# Side-chain changes in a minibinder against HapK

The target is HapK, a bacterial REDY-like protein: MPIVRFVFAALKPGVSAADYERFEREVDYVTAARLKTIVSYRTHRITETGAGLSGGPWDYVERIEVTDRAAYEVELALAGKELIDELYEKYLDKSKTVSVWSELVEP

Its site is a largely helical surface of small and aliphatic side chains, bordered by charged residues and a neighbouring loop.

The starting design is a three-helix minibinder of 74 residues: MSEEERDEEILEALIEALRELVAQGRLGGLSREEMAEAVVEQARRRNPEIIPDDEPYERAKRLLEEMIRELRSA

Co-folded model of the target and the binder:
Amino acid sequence: MPIVRFVFAALKPGVSAADYERFEREVDYVTAARLKTIVSYRTHRITETGAGLSGGPWDYVERIEVTDRAAYEVELALAGKELIDELYEKYLDKSKTVSVWSELVEP
Amino acid sequence: MSEEERDEEILEALIEALRELVAQGRLGGLSREEMAEAVVEQARRRNPEIIPDDEPYERAKRLLEEMIRELRSA
């Protein structure tokens, strides 16, 4: 059963989308590929929000598929802290970050 | 050894223990707290000189729980 976290994120004021996306490709994707609990990690730029989505301030949604939620949370704490600290220091507005955990509804 | 140096040894042992448990498989069904305890126990088994019983064991649990809490608040 694919276990997926969707993270909705907003850039800090004045932060370049190109700079953040370069950081994603060069640092975040590389780091995620080294973690044992991450099956797939990709960041999607939001180009439009649908009608009825009230006031979402988000610029990106990240899709993180993991082998096991608990193991991922522990691995991220042990091995991902510096990355997450840099993300919120330089690129993302922590106060606007939200996420959901999900399971795939199989066909 | 400074407190910071000891904490780094503990964290390295925890990372190695987690990676070993993930490689073994069969981790499904554990809560985050249960997984964290399993990681600390495995780290103690592998590195009893770094994480023996008593205070260093409780310190390892506290460090991991604190790091997880900080991550969730981010």

Every structure and binding effect described here is computed rather than measured. Each candidate modifies the best design so far. Residues of HapK are marked "target", and all others belong to the binder.

## M67->E/E70->Q

In helix 3, M67 rests on target A77 and E70 forms a salt bridge with target K81. With these changes installed, the binder is predicted to be inferior. No reliable bound arrangement emerges, perhaps because a nonpolar contact and a charge pair both go uncompensated.

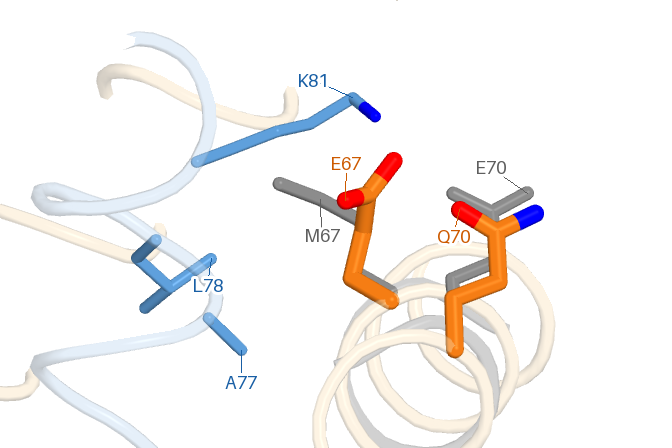
M67->E/E70->Q beside target A77, L78 and K81, with old side chains gray, new ones orange and target residues blue. The close-ups each come from a single predicted structure, whose polar contacts are dashed; a bond that most other predictions lack is treated as absent in the text.

## R19->W/A74->N

R19 in helix 1 grazes target K36, while the terminal A74 contacts target Y88 and K94. Predicted affinity improves greatly, and both changes are kept. W19 lies against target K36 and hydrogen-bonds to target E75, whereas N74 only brushes target K94. Replacing a positive charge beside lysine with an aromatic surface plausibly helps, although neither change is tested alone.

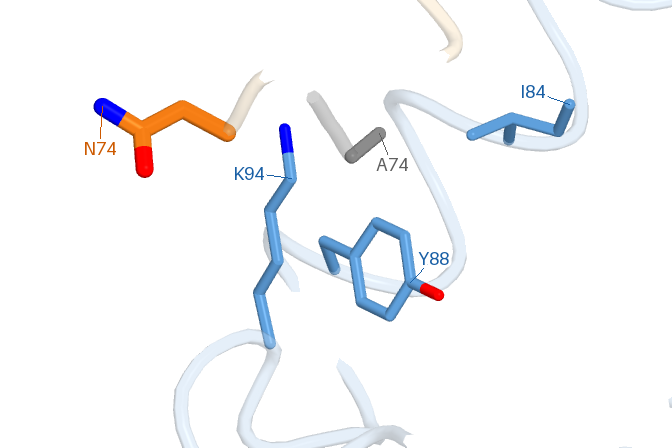
A74->N beside target I84, Y88 and K94.

## I15->P/M35->I

I15 in helix 1 contacts target E75 and L78, and M35 in helix 2 covers target A70, A71 and V74. Modelled association is disfavored relative to the best design so far. I35 retains those contacts, but P15 scarcely reaches target L78, and proline probably disturbs its helix.

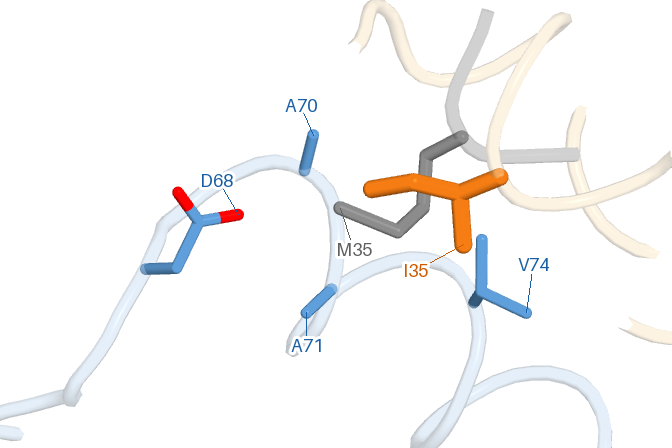
M35->I beside target A70, A71 and V74.

## L18->M/W19->Y/A36->S

L18 in helix 1 contacts target A71, V74 and E75, W19 engages target K36 and E75, and A36 in helix 2 grazes target V74. In this variant, predicted binding is weaker. M18 trades target A71 for target L78, Y19 preserves the hydrogen bond, and S36 remains peripheral. Packing lost elsewhere, at R32 and L64, may contribute.

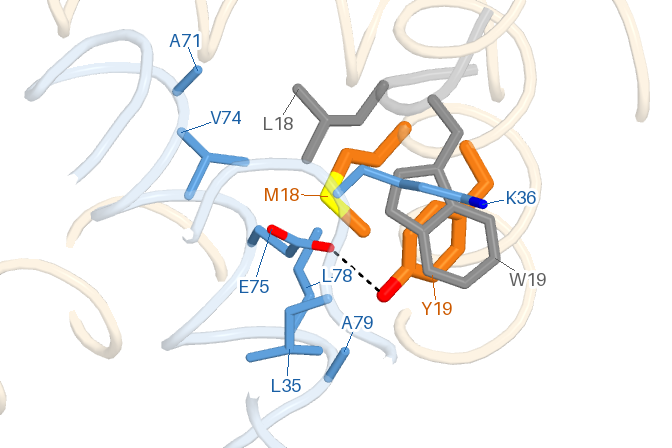
L18->M/W19->Y beside target K36, V74, E75 and L78.

## M35->I/M67->L/L71->A

M35 covers target A70, A71 and V74. In helix 3, M67 contacts target A77 and L78, and L71 contacts target L76, A77 and I84. The resulting binder is expected to be superior, and all three changes are kept. I35 holds the same patch, L67 meets target A77 and K81, and A71 retains only target A77. N74 now reaches target I84 and Y88, possibly because the smaller A71 lets the terminus approach.

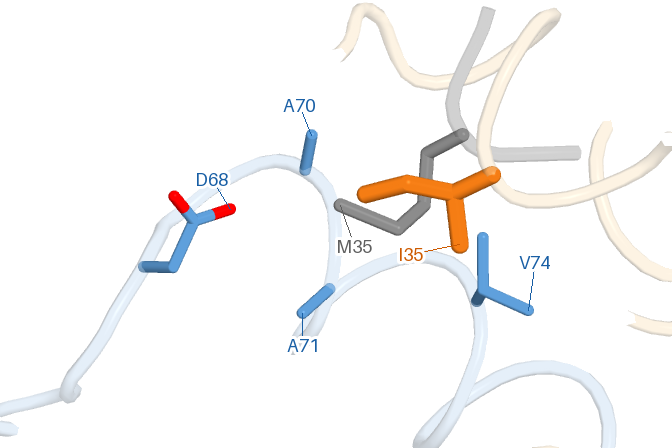
M35->I beside target D68, A70, A71 and V74.

## V22->W/R32->K/L67->F

V22 in helix 1 grazes target K36 and T37, R32 in helix 2 pairs with target E73, and L67 contacts target A77 and K81. Computed affinity is diminished. W22 meets target K36, K32 keeps the salt bridge, and F67 adds target L78. N74 loses target I84, but the contacts offer no clear explanation.

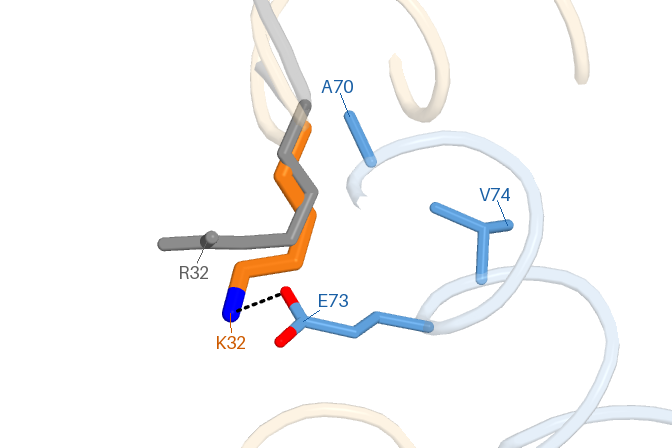
R32->K beside target A70, E73 and V74.

## I50->V/E66->G

Neither I50, in a loop, nor E66, in helix 3, touches the target consistently. Predicted association is about on par with the best design so far, which stays unchanged. The replacements also lack steady contacts, probably explaining the similarity.

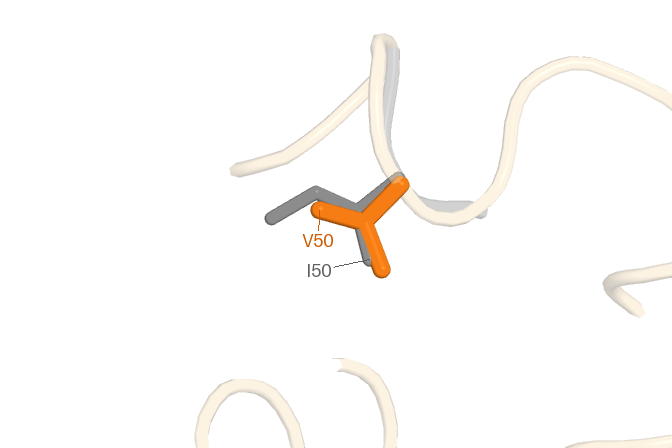
I50->V, with no target residue close enough to draw.

## W19->Y/R32->D/E70->A

W19 engages target K36 and E75, while R32 and E70 form salt bridges with target E73 and K81. Modelled binding is far weaker, and the binder cannot be placed reliably. D32 may repel target E73, while A70 gives up a charge pair and offers little surface in return.

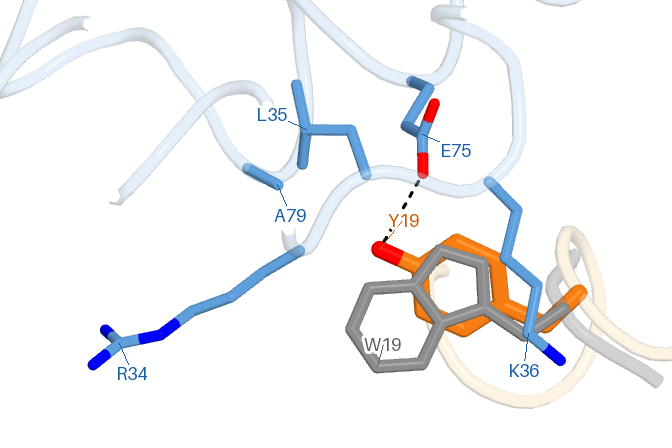
W19->Y beside target K36, E75 and A79.

## I15->Q/E70->K

I15 rests on target L78, and E70 pairs with target K81. With these changes, the binder is predicted to be markedly inferior. Q15 meets target A79 instead, and K70 has no stable partner. Lost hydrophobic packing and repulsion between lysines are both plausible causes.

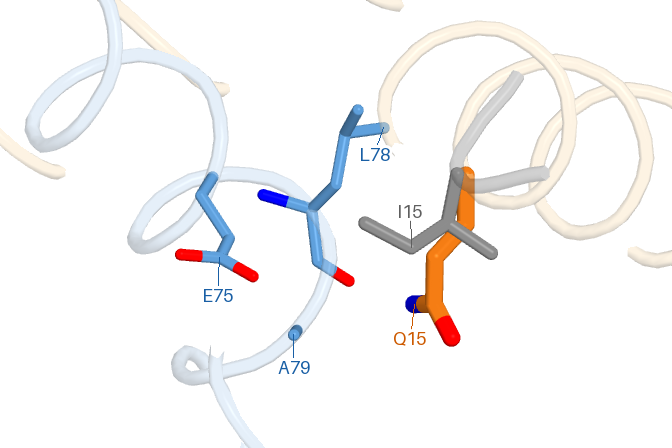
I15->Q beside target E75, L78 and A79.

## A23->D/R32->A/I50->V

A23 in helix 1 and I50 lack steady contacts, while R32 pairs with target E73. Predicted affinity improves, and all three changes carry forward. D23 forms a salt bridge with target K36, against which V22 now settles. A32 only skims the target and V50 makes no steady contact, suggesting that the new charge pair helps and the old one is dispensable.

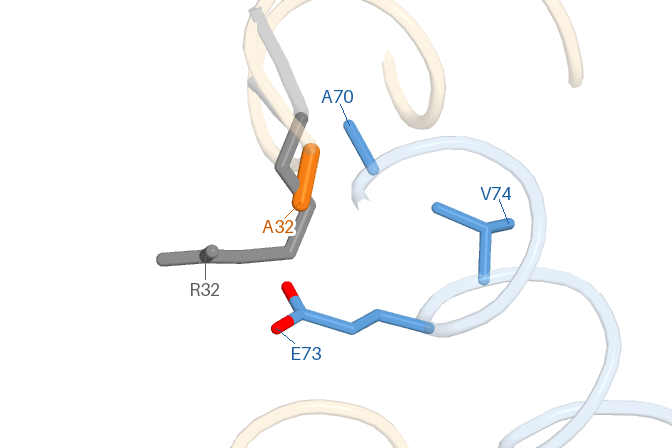
R32->A beside target A70, E73 and V74.

## L11->Q/I35->V

L11 in helix 1 grazes target L78, and I35 covers target A70, A71 and V74. For this candidate, computed association is disfavored. Q11 hydrogen-bonds to the backbone of target L78, but V35 loses target A71, suggesting that valine is too short for this patch.

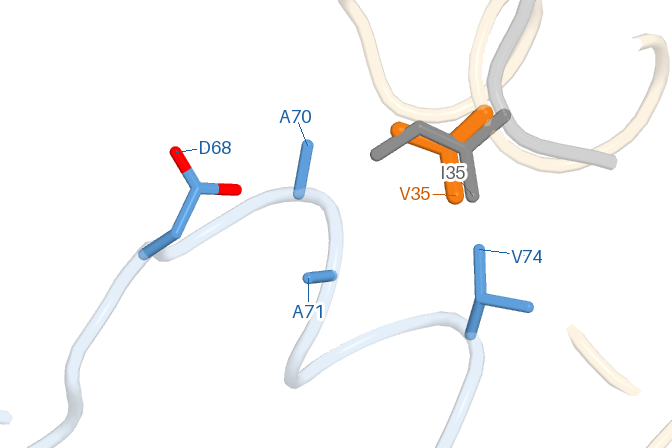
I35->V beside target A70, A71 and V74.

## W19->R/S31->K

W19 engages target K36 and E75, and the loop residue S31 brushes target A70. In this variant, predicted binding is much weaker. R19 has no lasting contact, D23 loses its packing against target K36, and K31 remains marginal. Together with the earlier gain on introducing W19, this points to the tryptophan as an anchor.

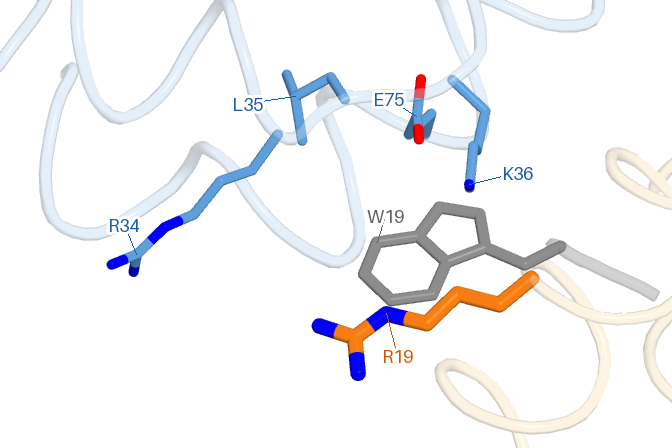
W19->R beside target K36 and E75.

## I15->P/I35->V

I15 contacts target L78, and I35 covers target A70, A71 and V74. With both replaced, the binder is expected to be far inferior. It shifts on the target: P15 still meets target L78, but V35 only grazes target V74 and W19 loses its hydrogen bond. A distorted helix and a shortened side chain may together unseat it.

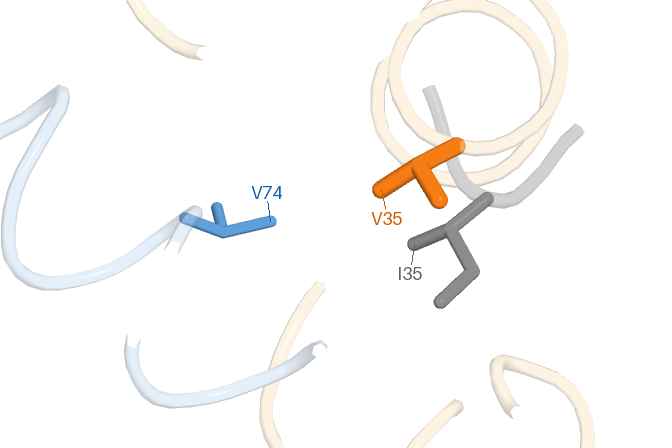
I35->V beside target V74, with the old binder laid onto the new pose.

## L14->Q/L18->I/I35->V

L14 in helix 1 contacts target L78, L18 spans target V74, E75 and L78, and I35 covers target A70, A71 and V74. Computed affinity falls sharply, and no dependable complex emerges. Added polarity, altered branching and reduced bulk probably disrupt the hydrophobic centre, although their effects cannot be separated.

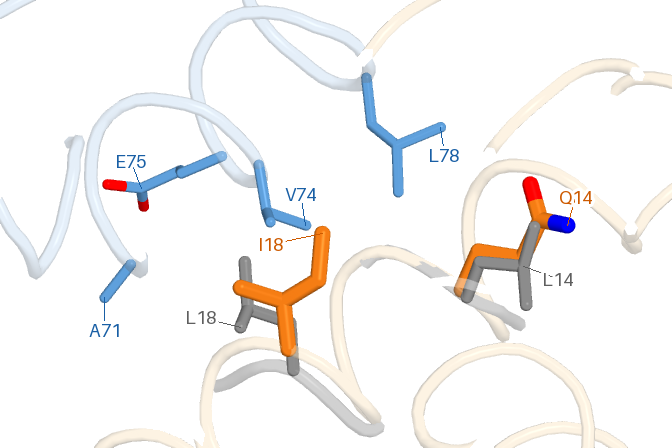
L14->Q/L18->I beside target V74, E75 and L78.

## V22->I/E70->W

V22 contacts target K36, while E70 pairs with target K81 but lies near the like-charged target D85. Modelled association is favored over the best design so far, and both changes are kept. I22 retains target K36, and W70 spreads across target L76, A77, G80, K81 and I84. Broad packing and relief of repulsion plausibly outweigh the lost salt bridge.

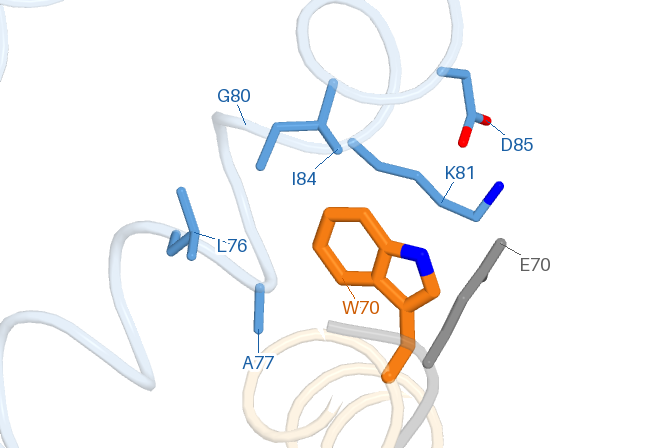
E70->W beside target L76, A77, G80, K81, I84 and D85.

## L64->I/W70->P/N74->Q

L64 in helix 3 contacts target L78, and W70 covers the patch around target G80. N74 touches target I84 and hydrogen-bonds to target K94 and, through its backbone, target R5. Predicted binding is weaker in this variant. I64 keeps its contact, but P70 disengages and Q74 retains only the backbone bond. Losing the aromatic surface probably contributes.

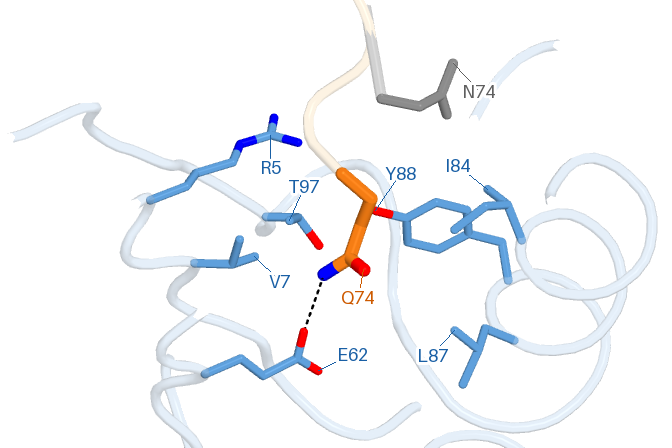
N74->Q beside target R5, I84 and Y88.

## L11->V/I22->T

L11 grazes target L78, and I22 rests on target K36. With these changes installed, the binder is predicted to be inferior. V11 and T22 contact those same partners, but D23 loses its packing against target K36. The smaller, polar threonine may support that region less well.

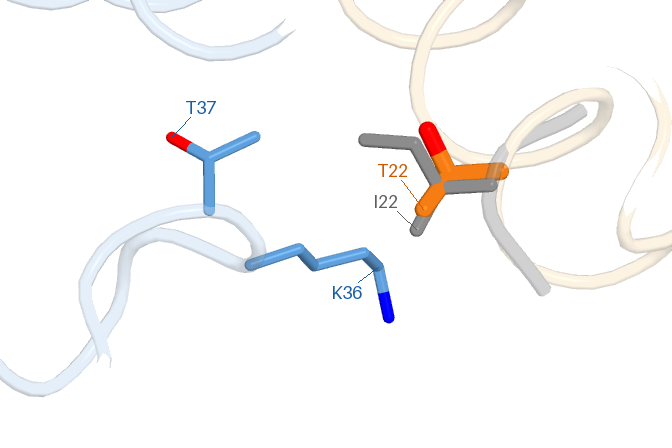
I22->T beside target K36 and T37.

## D23->I/L67->Y/A71->H

D23 pairs with target K36, L67 contacts target A77, and A71 meets target L76 and A77. Computed affinity is greatly diminished. I23 forfeits the salt bridge, Y67 adds target K81, and H71 keeps only target L76. W70 loses target L76 and A77, suggesting crowding by its enlarged neighbours.

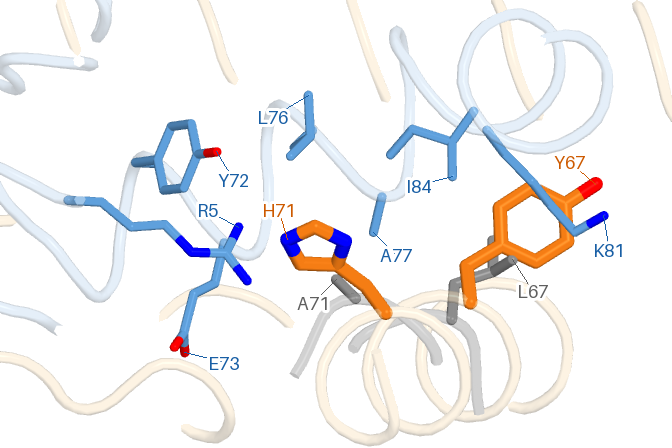
L67->Y/A71->H beside target L76, A77 and K81.

## S31->Q/R72->K

S31 brushes target A70, and R72 in helix 3 forms a salt bridge with target E73. Predicted association is roughly on par with the best design so far, and the changes are not adopted. Q31 remains marginal and K72 touches target E73 without the bridge, which therefore appears to contribute little.

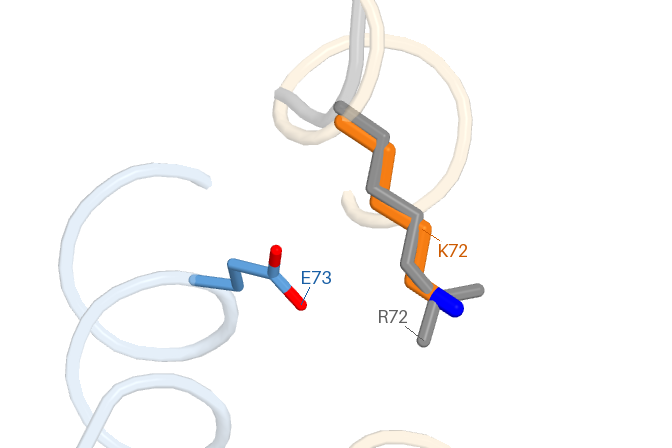
R72->K beside target E73.

## What HapK asks of a binder

The best design overall is the V22->I/E70->W candidate, predicted to bind far better than the starting design: MSEEERDEEILEALIEALWELIDQGRLGGLSAEEIAEAVVEQARRRNPEVIPDDEPYERAKRLLEELIRWARSN

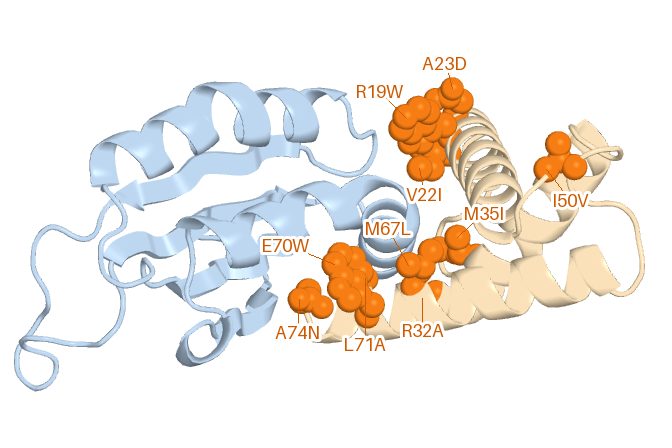
The final complex, with the target pale blue, the binder pale orange and side chains that differ from the start as orange spheres.

The predictions favor an aliphatic centre, with L14, I15, L18 and L64 around target L78, I35 over target A70, A71 and V74, and L67 on target A77. On one flank, they favor surrounding target K36 with the aromatic W19, aliphatic I22 and acidic D23, while W19 also hydrogen-bonds to target E75. On the other, they favor a broad W70 across the patch around target G80, a small A71 beside it, and a polar N74 reaching target R5 and K94. Salt bridges to target E73 appear less important.

Because every candidate combines changes, these preferences remain inferences. With that caution, the predictions argue against proline in the contacting helices, polar residues at binder positions 14, 15 and 22, valine at 35, positive charge at 19 or 70, and added bulk at 67 and 71.